User: The binder covers a mostly helical surface, edged by loops, on a DUF1311 domain-containing protein from Pseudoduganella. The binder is a nanobody, and both chains are numbered sequentially from their first residue.
Target sequence: MRMNAVSILLCTFHLSGLCSSAHLPRDVSAYVENAEACEHFGGEYDSELPFDQKREIENGIRKYCSAANRQLSMLRKKYRRDPAMLAVINRHANEAVTDYR
Starting nanobody: QVQLQESGGGLVQAGGSLRLSCAASGNNYFINNMGWYRQAPGKERELVASITRRGSTNYADSVKGRFTISRDNAKNTVYLQMNSLKPEDTAVYYCAAEGLDLSLPPSVPSGISLYWGQGTQVTVSS

Co-folded model of the target and the binder:
């Protein structure tokens, strides 16, 4: 039975949740949400914005980036022998989360 | 505080190349824009190149086409590839970064501060 392009699209649409992150452990998915929020607020920051807007963006950065940063160190330790999970963790550790020194 | 450590400076002949690196360190900081400035003796410090977290770059006219700025956000490190160096490029090169301390409450003014490295000497001989 040959699937047409419309059937493939509907199947992809119907399964989108399963194709994205349906099987991540809770601690990893919570980190990913915080890291993505961190990236969102970090990308919005512009030093030329009005004061109130800058404050709100800085507050988002503080909330989500600090949470993701704490989670990152714990998750790297917990999953250090799980290459697939480390790949997910490290994919989200980029621009929006500052590592410790 | 954010600490910035430059490396890669030195003595090079005209037409040569150098690659500068600058690593930011510190606990609980968000690092926004990063860049390189330079200061020759008796002159004011001037912007050489800057780069945003998303990779947008800006260059001084005097270095366009010869210098390339890049960054590795996972390492909070910025690089300056300097090609076709001229004696006029001789200066102390300073790394700069915008940092927000994630452990402190917001302030009035903005909590993002500009941090400077100690500088690295680049000398281009003719």
């Amino acid at each position: 039975m040959r699937m047409n392009a419309v059937s493939i699209l509907l199947c992809t649409f119907h399964l989108s949740g399963l194709c994205s992150s349906a099987h991540l452990p809770r601690d990893v998915s919570a980190y990913v949400e915080n890291a993505e929020a961190c990236e969102h607020f970090g990308g919005e920051y512009d030093s030329e914005l009005p004061f109130d807007q800058k404050r709100e963006i800085e507050n988002g950065i503080r909330k989500y980036c600090s949470a993701a940063n704490r989670q990152l160190s714990m998750l790297r330790k917990k999953y250090r022998r799980d290459p697939a999970m480390l790949a997910v963790i490290n994919r989200h550790a980029n621009e929006a989360v500052t590592d410790y020194r | 505080q954010v600490q910035l450590q430059e490396s890669g400076g030195g003595l090079v002949q005209a037409g040569g190349s150098l690659r500068l690196s600058c690593a930011a360190s510190g606990n609980n900081y968000f690092i926004n824009n990063m860049g390189w400035y330079r200061q020759a003796p008796g002159k004011e410090r001037e912007l050489v190149a800057s780069i945003t977290r998303r990779g947008s770059t800006n260059y001084a006219d005097s270095v366009k086409g010869r210098f390339t700025i890049s960054r590795d956000n996972a390492k909070n490190t910025v690089y300056l590839q300097m090609n076709s160096l001229k004696p006029e490029d001789t200066a102390v090169y300073y790394c700069a970064a915008e940092g927000l301390d994630l452990s402190l409450p917001p302030s009035v003014p903005s909590g993002i501060s500009l941090y400077w490295g100690q500088g690295t000497q680049v000398t281009v001989s003719s």
What does that surface offer a binder?

Expert: It mixes charge with small greasy areas. The target's Glu39, Glu44, Glu58, Glu95 and Asp99 are acidic, its Arg55, Arg62, Arg70 and Arg101 are basic, and Phe51, Ile61, Ala96 and Tyr100 offer something to pack against. A loop holds Tyr45, Asp46 and Ser47. The structures and the verdicts on binding are all computed; nobody has measured them. The starting nanobody has no reliably predicted placement on this surface, so it is the first working design, but its contacts can't be read.

User: Take N27Q first, in CDR1. It keeps the amide and lengthens the side chain. What happens?

Expert: N27Q is expected to make little difference, and the working design keeps Asn27. Neither version is placed with confidence, so no contact can be compared. The similar chemistry of the two side chains may be why so little changes.

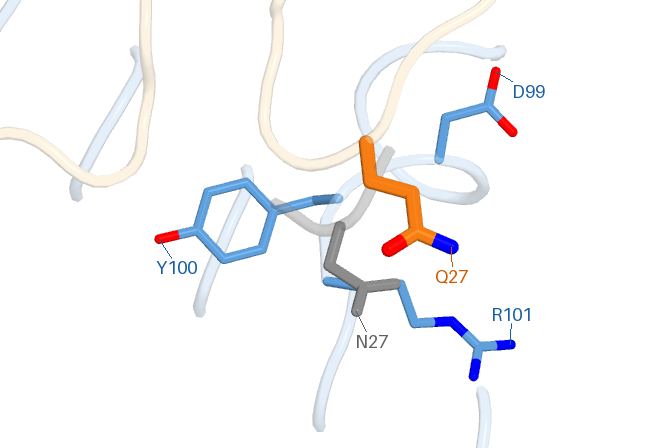
N27Q in CDR1, with the old side chain in gray, the new one in orange and the target's Asp99, Tyr100 and Arg101 in blue. Here and below, any dashes link polar atoms that lie close in one sampled model; the text counts only contacts that most of the models share.

User: Further along CDR1, N32L/N33F swaps two polar side chains for greasy ones. Does that matter?

Expert: N32L/N33F is expected to help, and both mutations are carried forward. The binder now has a readable pose, in which Leu32 packs against the target's Tyr45, and Phe33 against Tyr45 and Ser47. Greasy and aromatic side chains probably suit Tyr45 better than two amides do. The mutations arrive together, so the gain can't be assigned to either one.

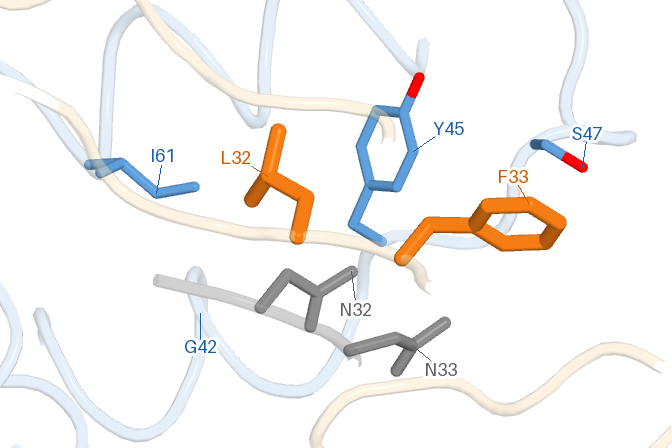
N32L and N33F beside the target's Gly42, Tyr45, Ser47 and Ile61.

User: Now CDR3, with E98D/S110T. One mutation shortens an acid, the other adds a methyl group to a small hydroxyl side chain.

Expert: E98D/S110T is expected to help, so the working design takes both. Asp98 does what Glu98 did, hydrogen-bonding to and packing against the target's Tyr45. Thr110 keeps the hydrogen bond that Ser110 makes to Glu58 and adds packing on Phe51. That extra methyl contact may contribute, but the pair is never split, so its share is unknown.

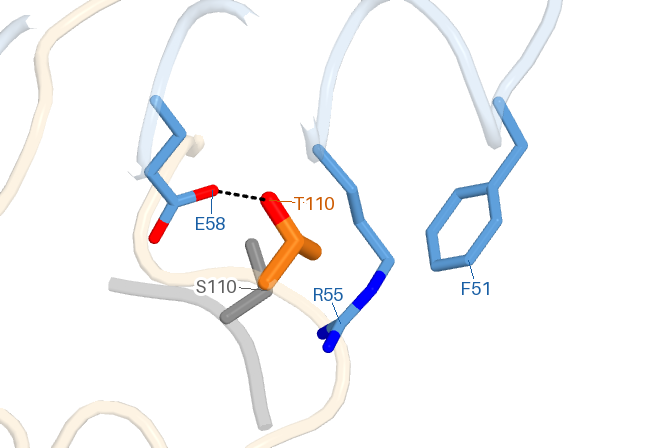
S110T beside the target's Phe51, Arg55 and Glu58.

User: Back in CDR1, what about N28Y/L32R? It brings in an aromatic ring at one position and a positive charge at the other.

Expert: N28Y/L32R is expected to hurt, and neither mutation is kept. Tyr28 does pack on the target's Arg101, which Asn28 only grazes. Arg32 still packs on Tyr45, and its side chain hydrogen-bonds to that residue's backbone. But the pose shifts: Tyr29 gains contacts with Ile61 and Ala96, while Phe30 loses Ile61 and Tyr100, and Phe33 loses Tyr45. The lost greasy packing may outweigh the new contacts, though the pair doesn't show which mutation is to blame.

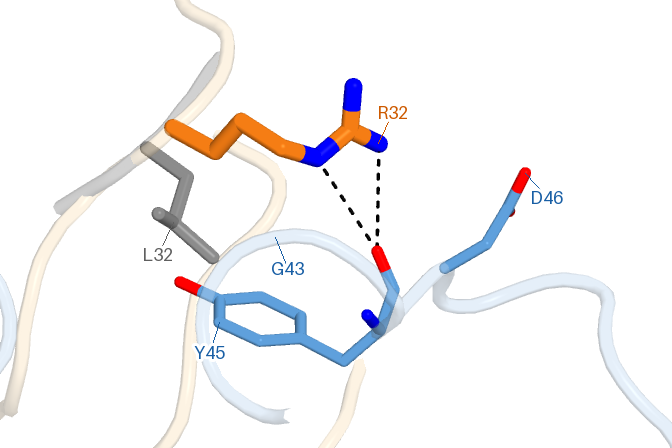
L32R near the target's Gly43, Tyr45 and Asp46, with the old binder laid onto the new pose.

User: Y29F/R54D removes a hydroxyl in CDR1 and reverses a charge in CDR2. How does that fare?

Expert: Badly: Y29F/R54D is expected to hurt a great deal, and the working design stays put. In that design Tyr29 hydrogen-bonds to the target's Arg101. Arg54 forms a salt bridge with Glu44, packs on Gly43, and reaches the backbone of His40 and Gly43 with side-chain hydrogen bonds. With both mutations, no reliable pose remains. An aspartate facing Glu44 would replace attraction with repulsion, a likely problem, but the loss of the Tyr29 hydroxyl could matter too.

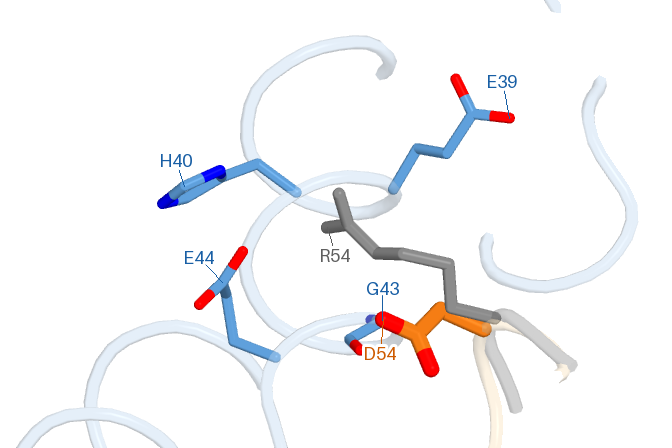
R54D beside the target's Glu39, His40, Gly43 and Glu44, with the variant laid onto the earlier design's pose.

User: F33N/I112V returns an amide to position 33 in CDR1 and trims a greasy side chain in CDR3. What is the verdict?

Expert: Little change is expected from F33N/I112V, and the working design keeps Phe33 and Ile112. Phe33 packs on the target's Tyr45, Asp46 and Ser47, whereas Asn33 only brushes them. Val112 retains Ile112's packing on Tyr45 and Glu58. The lost contacts at position 33 would suggest a penalty, so the contacts don't explain this result.

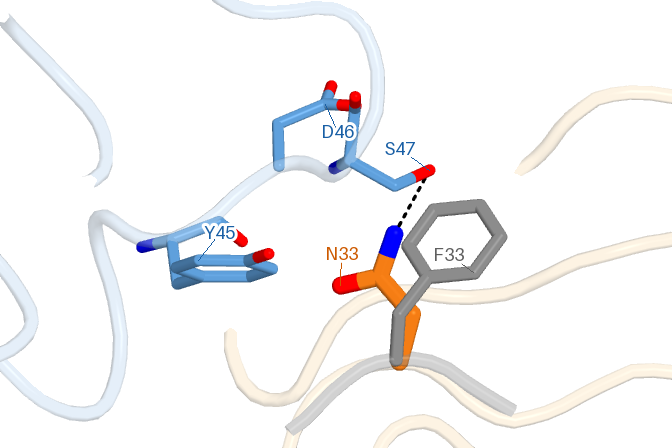
F33N beside the target's Tyr45, Asp46 and Ser47.

User: Next is Y29E/L100R, which puts an acid in CDR1 and a base in CDR3.

Expert: Y29E/L100R is expected to hurt severely, so neither mutation goes forward. Before the change, Tyr29 hydrogen-bonds to the target's Arg101, and Leu100 packs on Glu58, Ile61 and Arg62. Afterwards the confident pose is gone. A charged side chain is probably a poor replacement for leucine against Ile61, but the result belongs to the pair.

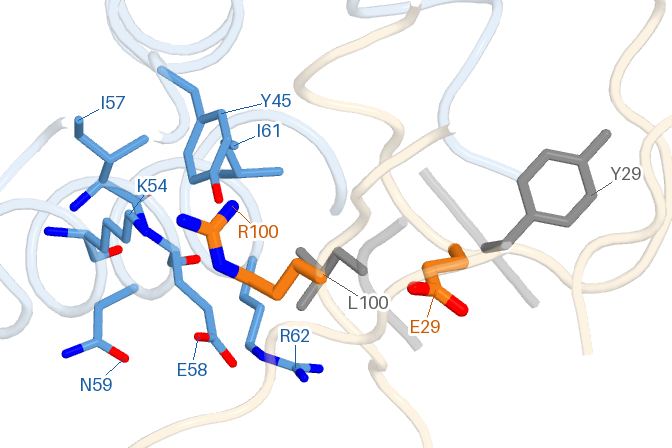
Y29E and L100R near the target's Tyr45, Lys54, Ile57, Glu58, Asn59, Ile61 and Arg62, with the variant laid onto the earlier design's pose.

User: And F30R/P109D, another pair spanning CDR1 and CDR3?

Expert: A large loss is predicted: F30R/P109D is expected to hurt badly, and the working design is unchanged. Phe30 packs on the target's Gly42, Ile61, Ala96, Asp99 and Tyr100. Arg30 keeps only Ala96, adding a side-chain hydrogen bond to its backbone. At 109, proline's backbone hydrogen bond to Arg55 gives way to a faint touch on Phe51 and Arg55. Elsewhere, Arg53 loses its salt bridge with Asp99, and Thr110 its hydrogen bond to Glu58. Swapping a greasy ring for a charged chain probably costs packing, but Asp109 may share the blame.

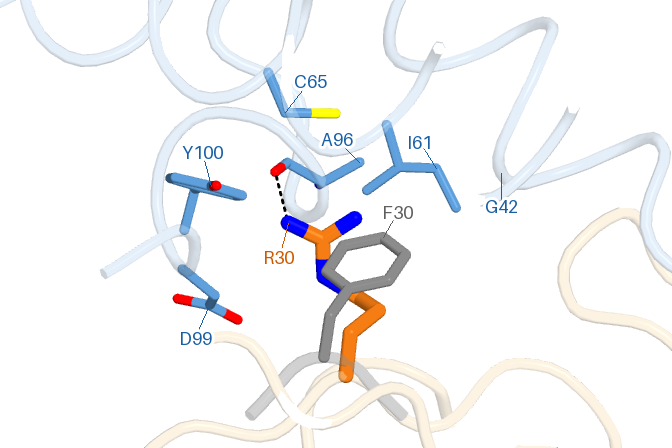
F30R beside the target's Gly42, Ile61, Cys65, Ala96, Asp99 and Tyr100.

User: L32W tests position 32 alone, with a much larger aromatic side chain.

Expert: L32W is expected to hurt a great deal, and Leu32 stays. Leu32 packs on the target's Tyr45; with Trp32 the pose can no longer be trusted. Tryptophan is greasy enough, so its bulk is the likelier difficulty.

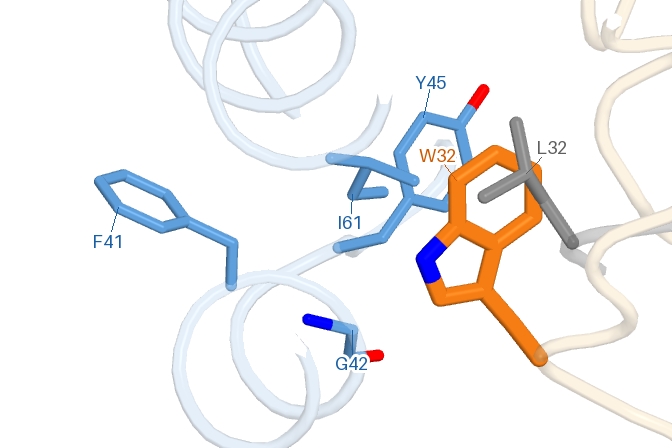
L32W beside the target's Phe41, Gly42, Tyr45 and Ile61.

User: Then what about L32I, which keeps the size and greasiness but moves the branch?

Expert: Even L32I is expected to hurt greatly, and the working design still carries Leu32. Ile32 packs on the target's Tyr45 and also on Ile61, so its own contacts don't account for the loss. Other parts of the binder do let go: Phe30 leaves Gly42, Thr52 leaves Asp46, and Leu104 loses a backbone hydrogen bond to Arg62. Arg54 gains a side-chain hydrogen bond to the backbone of Glu39. Since size and greasiness barely change, side-chain shape may be what matters.

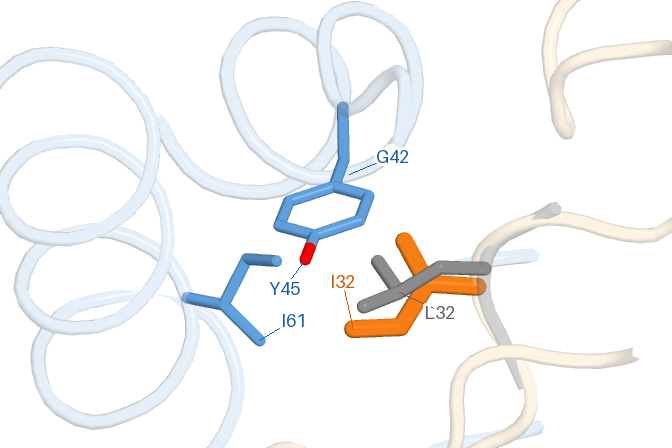
L32I beside the target's Gly42, Tyr45 and Ile61.

User: L114R, near the end of CDR3, trades a greasy side chain for a long positive one. Does it do anything?

Expert: It does: L114R is expected to help, and Arg114 joins the working design. The contacts offer little explanation. Leu114 has no steady contact with the target, Arg114 only grazes Ser47, and Phe30 even gives up its packing on Gly42. The benefit is predicted for this mutation alone, but its cause stays open.

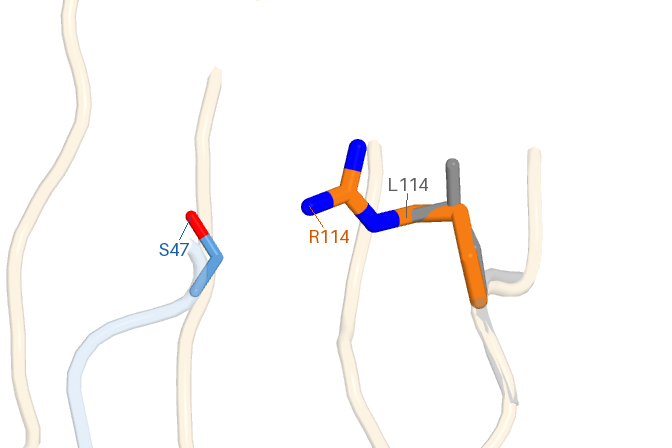
L114R near the target's Ser47.

User: With Arg114 in place, consider L32F/L104I, one mutation in CDR1 and one in CDR3.

Expert: L32F/L104I is expected to hurt severely, and both leucines remain. Phe32 packs on the target's Tyr45 and Ile61 just as Leu32 does. Ile104 loses the backbone hydrogen bond that Leu104 makes to Arg62. The pose shifts as well: Phe30 trades Asp99 and Tyr100 for Cys38 and Gly42, Arg53 drops its salt bridge with Asp99, and Gly26 gains a backbone-to-backbone hydrogen bond with Tyr100. The larger ring at 32 may fit poorly, as tryptophan seems to, but L104I can't be cleared.

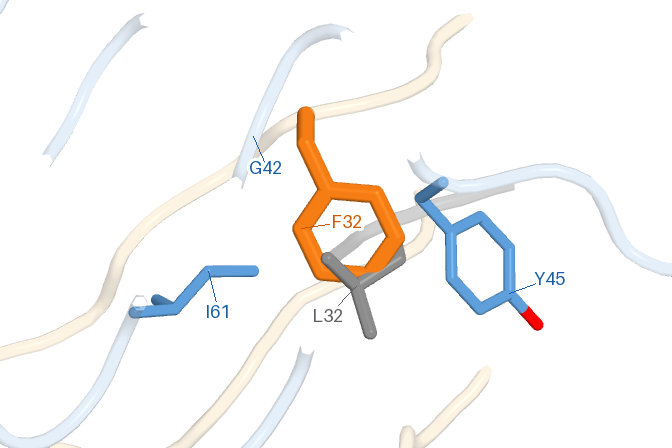
L32F beside the target's Gly42, Tyr45 and Ile61.

User: T52S/L100E makes a small trim in CDR2 and puts an acid at position 100 in CDR3. What is predicted?

Expert: T52S/L100E is expected to hurt a great deal, so the working design keeps Thr52 and Leu100. Thr52 packs on the target's Asp46, and Leu100 on Glu58, Ile61 and Arg62; the variant has no dependable pose. As with L100R, a charge replaces a greasy side chain near Ile61, which is a plausible cause. Again, though, a second mutation is present.

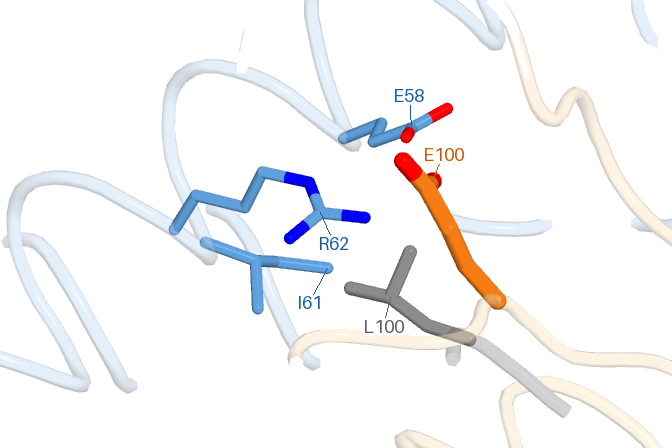
L100E beside the target's Glu58, Ile61 and Arg62, with the variant laid onto the earlier design's pose.

User: F33D places an acid at position 33, on its own this time.

Expert: F33D is expected to leave binding about where it was, and Phe33 is retained. Phe33 packs on the target's Tyr45 and Ser47. Asp33 touches both, along with Asp46, whose like charge sits close by. Its side chain also hydrogen-bonds to Ser47, at both the backbone and the side chain. Those hydrogen bonds may offset the repulsion from Asp46.

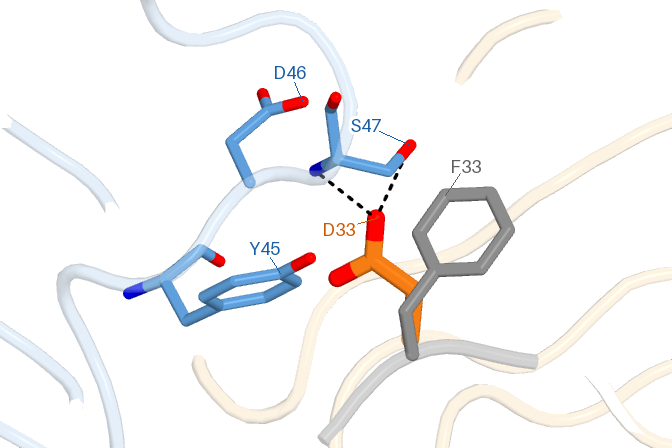
F33D beside the target's Tyr45, Asp46 and Ser47.

User: In CDR3, G111R gives a residue with no side chain a long, positively charged one. Is that useful?

Expert: Yes, G111R is expected to help, and Arg111 is carried forward. Gly111 makes a backbone hydrogen bond to the target's Glu58; Arg111 packs on Glu58 instead, although it also lies near the like charge of Arg55. The pose shifts: Phe30 gains Gly42 and Glu95 but loses Asp99 and Tyr100, Leu32 gains Gly42, and Arg53 loses its salt bridge with Asp99. Attraction between Arg111 and the acidic Glu58 may contribute to the gain.

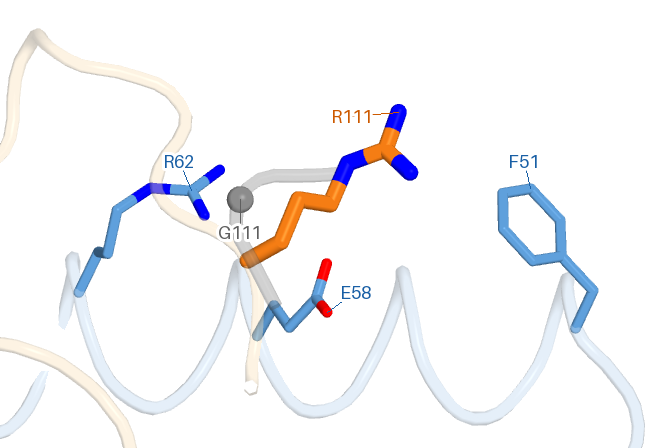
G111R beside the target's Phe51, Glu58 and Arg62.

User: L102D/P109E then adds two acids to CDR3. How does the new working design take that?

Expert: L102D/P109E is expected to hurt severely, and neither acid is kept. Leu102 packs on the target's Ala96 and Tyr100 and shares a backbone-to-backbone hydrogen bond with Arg101. Asp102 instead forms a salt bridge with Arg62 and both hydrogen-bonds to and packs on Tyr100. Glu109 packs on Phe51 and makes a backbone hydrogen bond to Arg55, where Pro109 merely brushes Arg62. In the shifted pose, Phe30 and Arg53 regain contacts with Asp99, but Phe30 loses Glu95, Leu32 loses Gly42 and Arg53 loses Glu39. Losing leucine's greasy packing may cost more than the new polar contacts return, though the two mutations aren't separated.

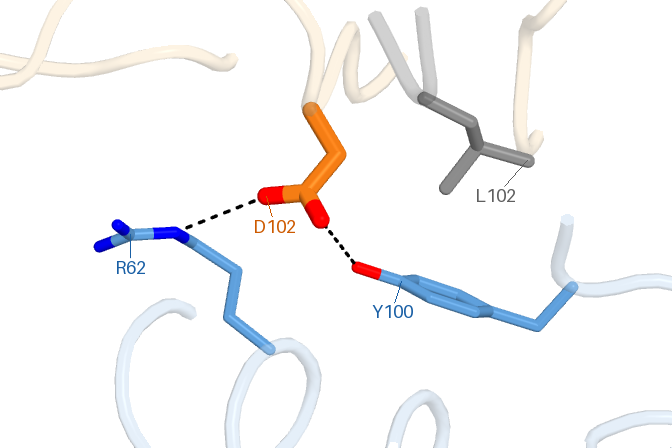
L102D beside the target's Arg62 and Tyr100, with the old binder laid onto the new pose.

User: What about P106R, also in CDR3?

Expert: P106R is expected to change little, and the working design keeps Pro106. Proline packs on the target's Arg62 and Ser66. Arg106 gives up that packing and comes close to Arg70, a like charge. Neither change looks favorable, so the contacts don't show why the prediction holds steady.

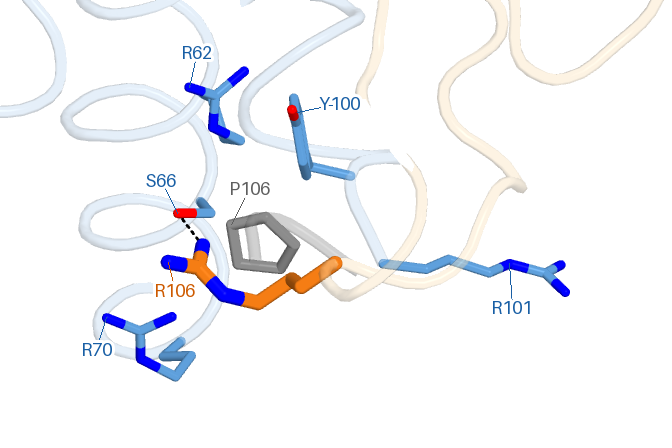
P106R near the target's Arg62, Ser66, Arg70, Tyr100 and Arg101.

User: And F30Y, which only adds a hydroxyl to the ring in CDR1?

Expert: F30Y is expected to hurt a great deal, so Phe30 stays. Tyr30 still packs on the target's Gly42, Glu95 and Ala96 but loses Ile61. Arg53 loses its packing and salt bridge with Glu39, and Thr110 its backbone hydrogen bond to Arg62, while Arg54 gains a backbone-to-backbone hydrogen bond with Gly43. A polar hydroxyl may be unwelcome where phenylalanine meets Ile61.

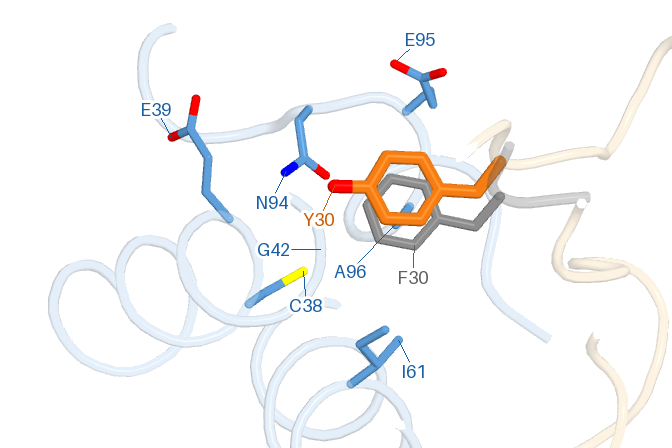
F30Y beside the target's Cys38, Glu39, Gly42, Ile61, Asn94, Glu95 and Ala96.

User: Which design comes out best overall, and how does it compare with the start?

Expert: The best is the working design that gained G111R. It carries N32L, N33F, E98D, S110T, G111R and L114R, and is predicted to bind far better than the start, with a confident modelled interface.
Best design: QVQLQESGGGLVQAGGSLRLSCAASGNNYFILFMGWYRQAPGKERELVASITRRGSTNYADSVKGRFTISRDNAKNTVYLQMNSLKPEDTAVYYCAADGLDLSLPPSVPTRISRYWGQGTQVTVSS

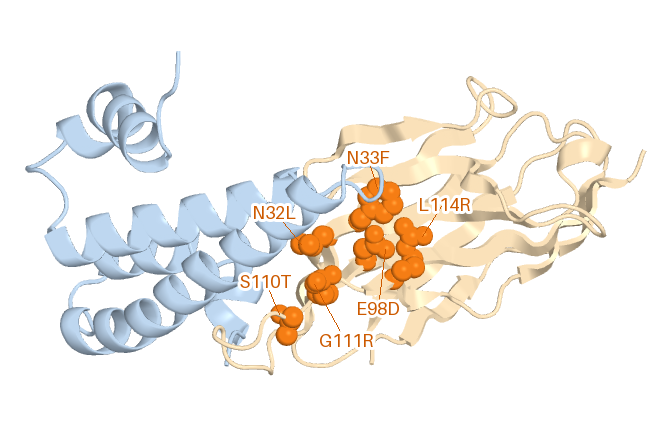
The whole complex, with the target in pale blue, the binder in pale orange and the side chains that differ from the start as orange spheres.

User: So what does this target want from a binder?

Expert: The predictions favor a greasy core ringed by well-placed positive charge. In CDR1, they favor phenylalanine at 30, against the target's Gly42, Ile61, Glu95 and Ala96; even tyrosine is expected to hurt there. They favor leucine at 32, by Gly42, Tyr45 and Ile61, since tryptophan and isoleucine each fare far worse alone, and arginine and phenylalanine do worse within pairs. Position 33 is more forgiving: aspartate alone, or asparagine alongside I112V, changes little.

In CDR3, leucines at 100 and 102 pack on Ile61 and on Ala96 and Tyr100. Charged replacements there look costly, though each was tried only alongside another mutation. Position 106 seems tolerant of arginine.

Positive charge is favored where the target is acidic. Arg53 forms salt bridges with Glu39 and Glu95, and Arg54 with Glu44; an aspartate at 54 is best avoided, with the caution that it was paired with Y29F. Arg111, beside Glu58, is expected to help, as is Arg114, for reasons the contacts don't reveal. Asp98 and Thr110 are favored as a pair, through Tyr45 and Arg62 in the best design. What to avoid, then, is charge in the greasy core, extra bulk at 32, and acid facing Glu44.